# Fitting a minibinder to the surface of an M24 metallopeptidase

The surface this binder covers is made mostly of β-strands, bordered by loops and a little helix. It belongs to an M24 family metallopeptidase from Alphaproteobacteria, and the sequence used here may be just one domain of that protein.

Target sequence: MPGLRRIQRGDLVNIDVSAERDGYYSDTGASFIVPPVMPDVHRLCEDGERAAWEGIRQVRTGQRFSDIGRAIGTFARKNGYSLIRDLASHGVRRSLHEYPEALATWNNPADKRVMREGMVFTIEPFLSLGAWQTVQGGDGWTLYAMPPKPVVQFEHTLVATRQGPVVLALRDGAFAGGGIA

The binder has 70 residues and meets the target with two strands and two helices.

Starting binder: MSEEVKVKEITIEIQEDGKFVQIKYDSSDPDLDKKIDELEEFLEELREYAKDDRSDEFLEAMEAFLEALQ

Co-folded model of the target and the binder:
Amino acid sequence: MPGLRRIQRGDLVNIDVSAERDGYYSDTGASFIVPPVMPDVHRLCEDGERAAWEGIRQVRTGQRFSDIGRAIGTFARKNGYSLIRDLASHGVRRSLHEYPEALATWNNPADKRVMREGMVFTIEPFLSLGAWQTVQGGDGWTLYAMPPKPVVQFEHTLVATRQGPVVLALRDGAFAGGGIA
Amino acid sequence: MSEEVKVKEITIEIQEDGKFVQIKYDSSDPDLDKKIDELEEFLEELREYAKDDRSDEFLEAMEAFLEALQ
Repeated sequence: MPGLRRIQRGDLVNIDVSAERDGYYSDTGASFIVPPVMPDVHRLCEDGERAAWEGIRQVRTGQRFSDIGRAIGTFARKNGYSLIRDLASHGVRRSLHEYPEALATWNNPADKRVMREGMVFTIEPFLSLGAWQTVQGGDGWTLYAMPPKPVVQFEHTLVATRQGPVVLALRDGAFAGGGIA
Repeated sequence: MSEEVKVKEITIEIQEDGKFVQIKYDSSDPDLDKKIDELEEFLEELREYAKDDRSDEFLEAMEAFLEALQ
């Protein structure tokens, strides 16, 4: 069975869902440990979600996109994590987005772009115990973190407003955050 | 109808120490759109199983879910 046989105890599993509602497209994703795992891997997964939320809290009309990556980068540094820097630039574009440009989830002060009311974009930091890039395996199915360290990813799709972020959730549940409704 | 969510793609990545293997299911799969409520409940169950170190239940739920997508 080509797709399933590798999930076992000690793995990390990431599930990412792309969906559409009322003309808005969203990507939502989360990482899960398959217990048991070492305590640092367990903490990485919990902190991956926290890192995403540190970035999400910066979302507000009139702020710079780089505020997001600065917040995530500060969180990662403070807690001893690395961030993958080459995966976020390849996120899927949405047809309704006028600004579907790559958005760094690490500190990138050269990015001067400003969030405008109603802009829709993803925040999807890849937090790791030491990896900072990835390498394709060449078979179309395999990717390697470099150095080979655990990586987690939590992804949300946000709408920027004057009152802060609005999370485009599938529904209530594991992917939904404390968005501003 | 205006509140209907249409799932377009589900990607599952399995990782052992920085090696990722990716599996994709897209909107051409039958019944994908009907599973949105079940998907969110399933993901919440996985979160709870992982949190409580219930690895047997995690693996059983994941296997059942992947079989349903095939």

All structures and binding effects described here are computed predictions, not measurements. Each trial adds mutations to the parent sequence, meaning the best design so far. Residues belong to the binder unless labelled as the target's.

## The first strand and its surroundings

Trial 1, I10T/L39I/R47K/D53M, greatly reduces predicted binding. In the parent sequence, L39 rests against target V17, while R47 forms a salt bridge with target E49 and a hydrogen bond to the backbone of target A174. Lysine keeps the charge but offers fewer ways to hydrogen bond. The model cannot place the mutant reliably, so the cause stays open.

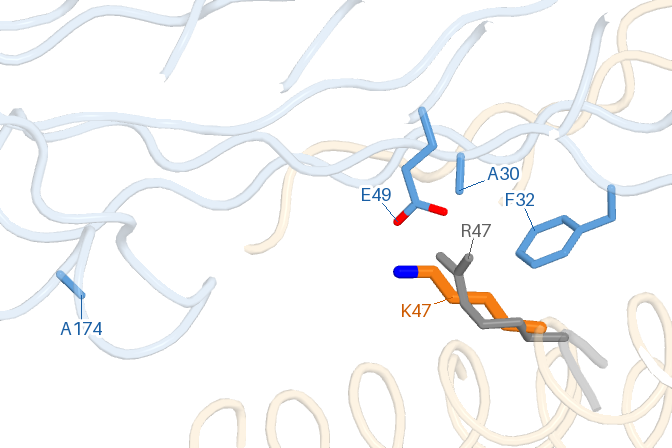
R47K near target A30, F32, E49 and A174, with the old side chain in gray, the new one in orange and target residues in blue. Here and below, any dashes link polar atoms that lie close in one sampled model; the description keeps to bonds found in a majority of the models.

With V5W/I10R/K51Y, trial 2 is less likely to bind, by the model. V5 originally lies against target R21, and I10 grazes target I15, D16 and V17. A bulky ring or a new charge may fit poorly here, but there is no dependable pose to check.

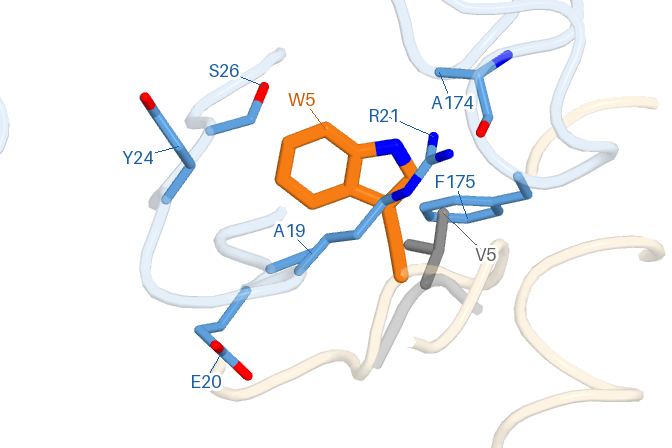
V5W beside target A19, E20, R21 and Y24.

Trial 3 introduces E9N/I10V/Q15H/E63I, and predicted binding falls. Q15 pairs its backbone with target L12 and hydrogen bonds to the backbone of target V151. Histidine might not reproduce that reach, although the mutant's placement is too uncertain to tell.

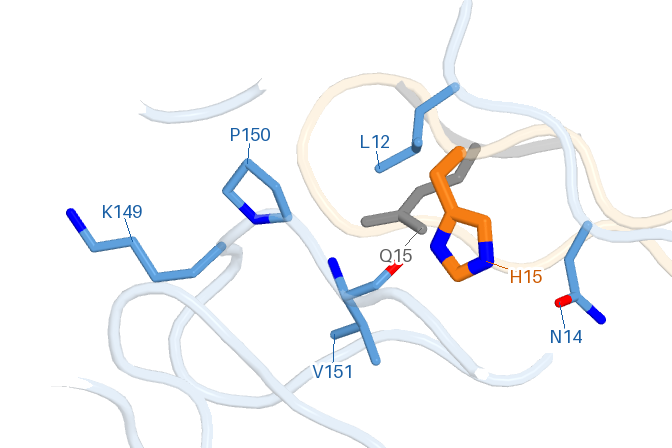
Q15H with target L12, N14, P150 and V151.

In trial 4, G18W/L59Q reduces predicted binding. G18, in the loop between the strands, makes a backbone hydrogen bond with target A145, and L59 touches a patch including target I7 and V34. Losing glycine's flexibility or leucine's nonpolar surface could matter, but again no trustworthy pose emerges. The starting design remains the parent sequence.

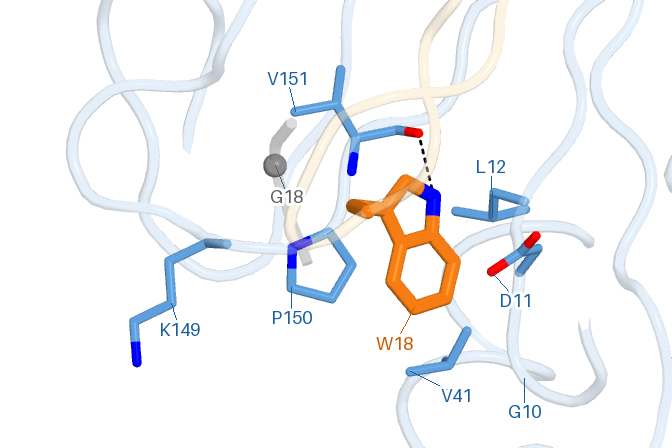
G18W near target G10, D11, L12 and P150.

Trial 5, E13R/V21N, improves predicted binding. R13 keeps the backbone pairing with target N14 and adds another hydrogen bond to it. A positive side chain may also suit nearby target D16 better than glutamate does. N21, like the valine before it, makes only glancing contact. The binder shifts, bringing I12 and F42 onto target L4, and both mutations are carried forward.

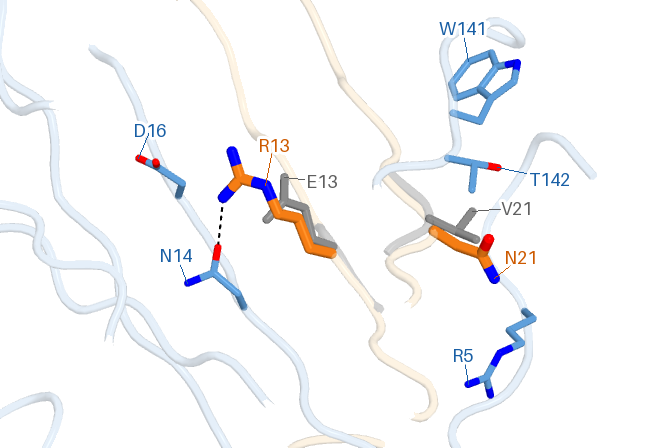
E13R and V21N with target R5, N14, D16, W141 and T142.

## The helices and the paired strands

E45I/L59G makes the trial 6 design less likely to bind, by the model. E45 gives up a salt bridge with target R6 and contact with target I7, and position 59 no longer reaches target F32. Neither replacement finds a steady partner in the shifted pose, and glycine may also loosen the second helix.

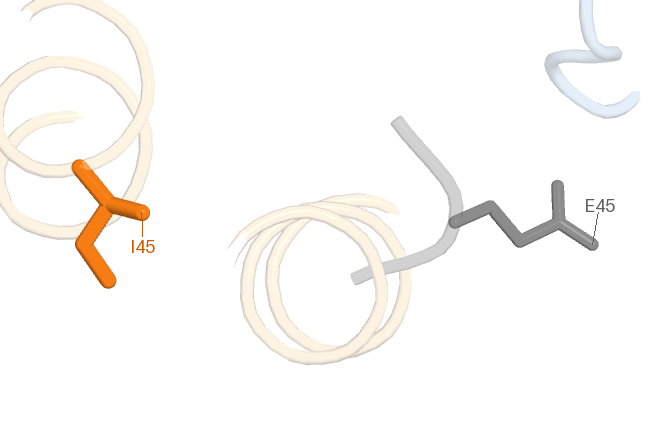
E45I, with the old binder laid onto the new pose.

Trial 7 tests K8E/I12L/L39E, and predicted binding drops sharply. Position 8 keeps its backbone bond to target S18 but now puts a negative charge beside target E20, where repulsion is plausible. L12 also lacks the close fit of I12 against target L4 and I15, while E39 makes no lasting contact.

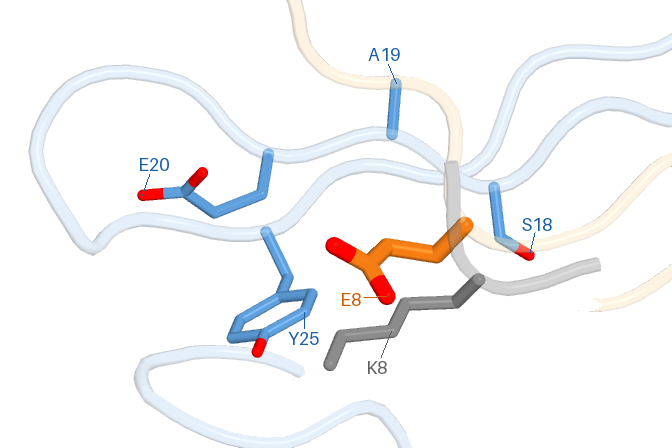
K8E next to target S18, A19, E20 and Y25.

For E4A/V7K/R13W/E45R, trial 8, predicted binding is reduced. W13 leans on target N14 without arginine's extra hydrogen bond, and reversing the charge at position 45 removes the salt bridge to target R6. As the binder moves, K7 gains a backbone bond to target E20, but K8 loses its own to target S18.

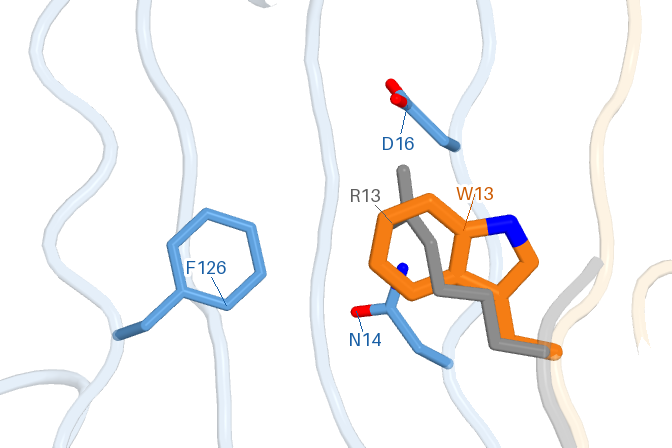
R13W beside target N14, D16 and F126.

Trial 9 brings F20H/Y25Q/F42W, which the model finds far less likely to bind. H20 retains the backbone bond to target L143 but loses phenylalanine's packing against target L143 and V151. F42 nestles among target L4, I7 and V13, whereas W42 has no stable contact. Losing both nonpolar patches may explain the drop.

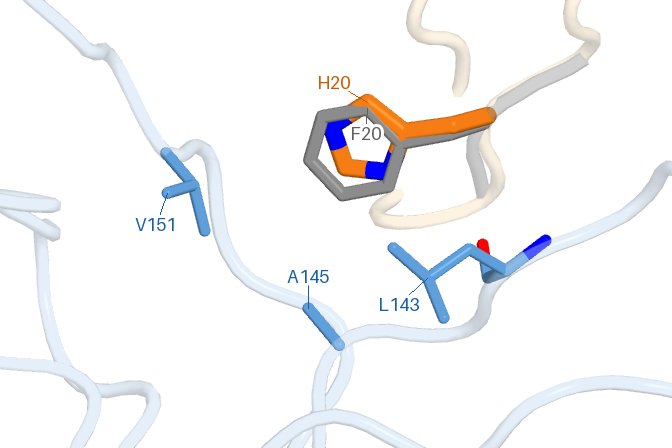
F20H with target L143, A145 and V151.

In trial 10, Q15K/Q22M/L46V/F58I strongly reduces predicted binding. L46 spans target I7, V13 and F32, but the smaller valine reaches only the last. I58 likewise loses the contacts of F58 with target I15, G29 and A30. On the strands, positions 15 and 22 lose their hydrogen bonds to target V151 and W141, respectively, so no single cause stands out.

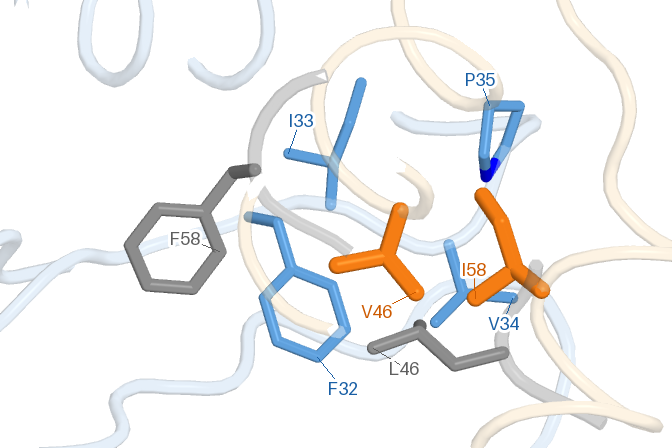
F58I and L46V near target F32, I33, V34 and P35, with the old binder laid onto the new pose.

Trial 11 combines K8L/Q15K/Y25R, and predicted binding is much reduced. L8 loses lysine's backbone bond to target S18 and its packing against target E20 and Y25. K15 stays paired with target L12 but again lacks the hydrogen bond to target V151. A new salt bridge between R13 and target D16 apparently cannot compensate.

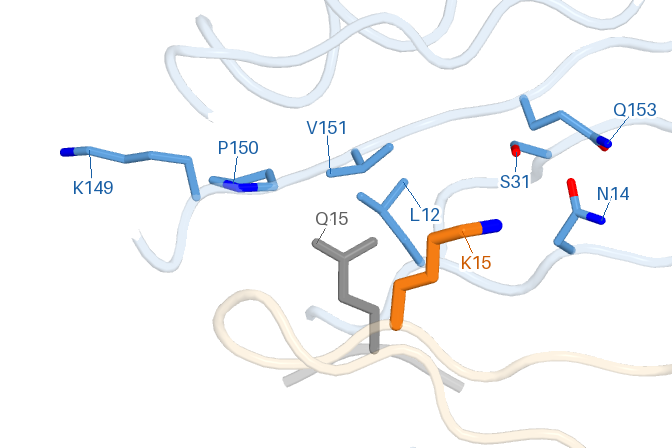
Q15K among target L12, N14, P150 and V151.

## The second strand and the nonpolar face

With F20L/M62Y, trial 12 is less likely to bind, by the model. L20 holds on to target L143 but not target V151. Y62 keeps methionine's contact with target I15 but not with target V17, perhaps because a rigid ring adapts less readily than a flexible chain.

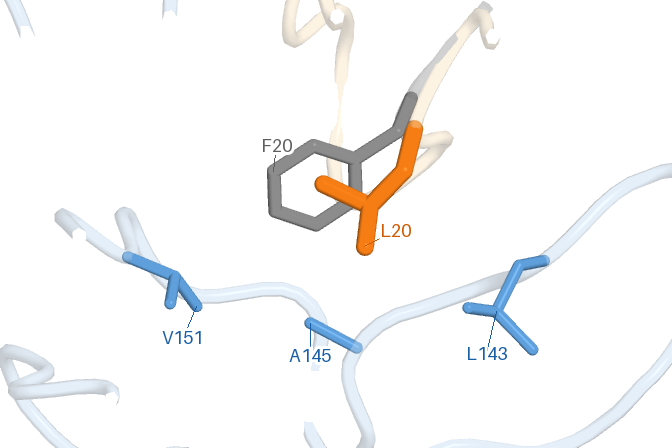
F20L beside target L143, A145 and V151.

Trial 13, T11F/K19M/R54E/S55V, gives a large fall in predicted binding. M19 lies against target T142 and Y144 just as lysine does, and positions 11 and 55 also keep their partners. The likeliest culprit is R54E, which reverses a charge and removes the salt bridge to target E49, though it is not tested alone. The parent sequence is still that of trial 5.

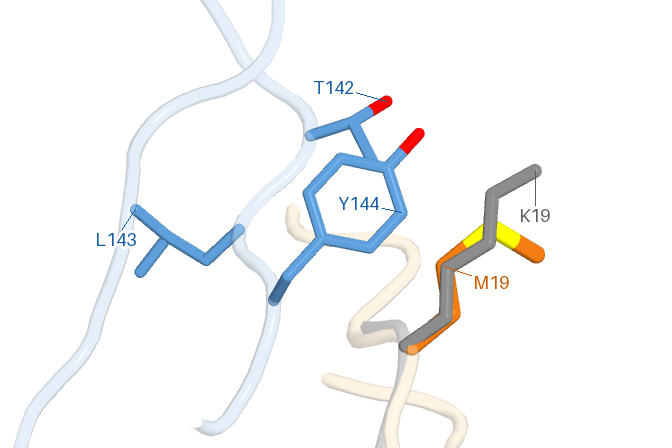
K19M alongside target T142, L143 and Y144.

E3R/F20M/E45F makes the trial 14 design more likely to bind, by the model. F45 trades the salt bridge with target R6 for nonpolar contact across target I7, V13 and V34, which neither isoleucine nor arginine achieves in the earlier trials. M20 stays on target L143 and exchanges target V151 for target A145, while R3 remains peripheral. All three mutations enter the parent sequence, their separate effects unknown.

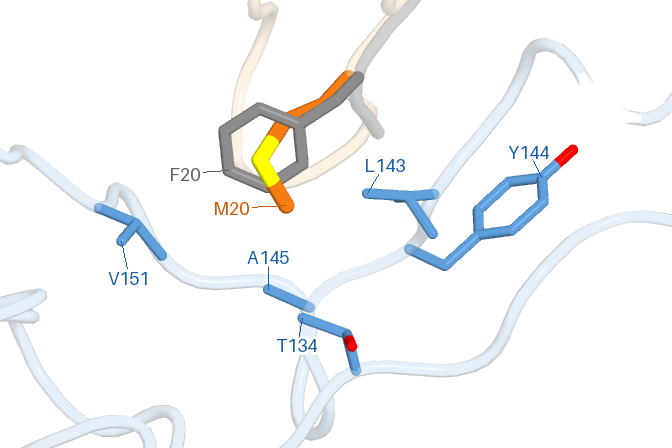
F20M with target L143, Y144, A145 and V151.

In trial 15, K19I/M20I/E57F improves predicted binding. F57 gives up a hydrogen bond to the backbone of target L170 but now lies against target T28, L170 and F175, a largely nonpolar setting that plausibly suits a ring. I19 and I20 keep target Y144 and L143, respectively, but touch less than before, so their contacts do not explain the gain. The whole set is retained.

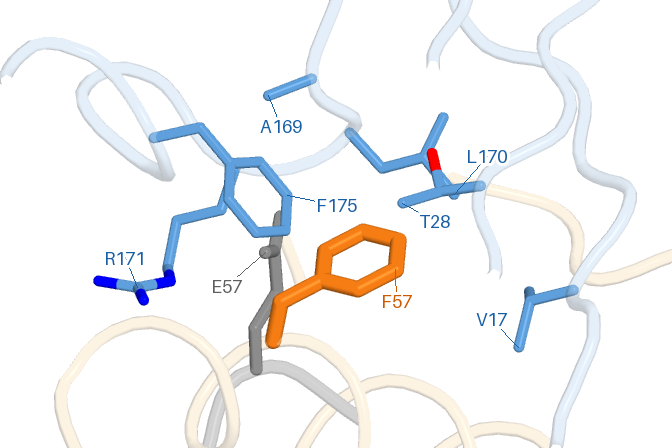
E57F among target T28, L170, R171 and F175.

Trial 16 adds E16K/D26S/L46F/S55A, and predicted binding rises. In this parent sequence, L46 only brushes target I15 and F32, whereas F46 settles against both and reaches target I7 and V13. Together with the valine in trial 10, this suggests room for a large nonpolar side chain. A55 sits more snugly on target F32, K16 makes only light contact and S26 has no steady partner. All four mutations are kept.

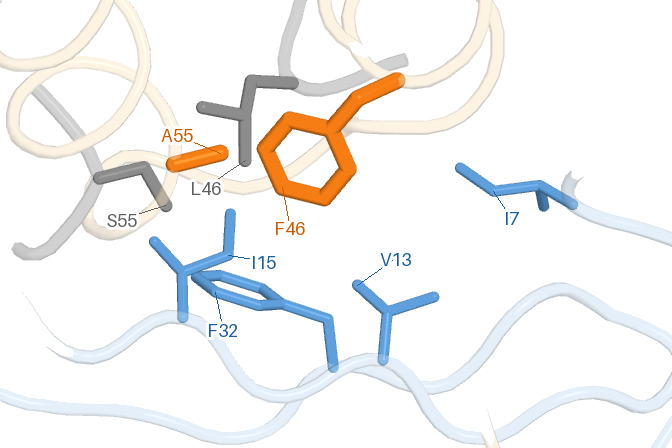
L46F and S55A with target I7, V13, I15 and F32.

## The interface as a whole

The design from trial 16 is the best overall and is far more likely to bind than the start, by the model. It carries E3R/E13R/E16K/K19I/F20I/V21N/D26S/E45F/L46F/S55A/E57F.

Final binder: MSREVKVKEITIRIQKDGIINQIKYSSSDPDLDKKIDELEEFLEFFREYAKDDRADFFLEAMEAFLEALQ

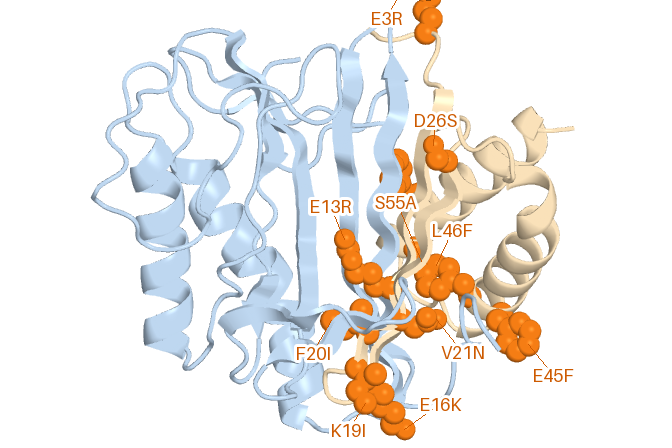
The whole final complex, with the target in pale blue, the binder in pale orange and side chains that differ from the start as orange spheres.

Because the mutations come in groups, preferences at single positions are inferences. The predictions favor backbone pairing by both binder strands, the first along target L12 to E20 and the second, with its preceding loop, along target W141 to A145. On the first strand, they favor lysine at position 8 beside target E20, and side chains that can hydrogen bond at 13 and 15: arginine for target N14 and glutamine for target V151. Position 20 appears to want a nonpolar side chain against target L143. It need not be aromatic, although leucine occurs in a design with reduced predicted binding.

On the helices, the predictions favor phenylalanines at 42, 46 and 58, together covering target L4, I7, V13, I15, V17 and F32. Further rings at 45 and 57 flank this patch, near target R6 and L170, while positively charged R54 pairs with target E49. The changes to avoid, by the model, are acidic residues at 8 or 54, smaller side chains at 46 or 58, tryptophan at 42, and replacing Q15 with lysine or histidine or L59 with glycine or glutamine.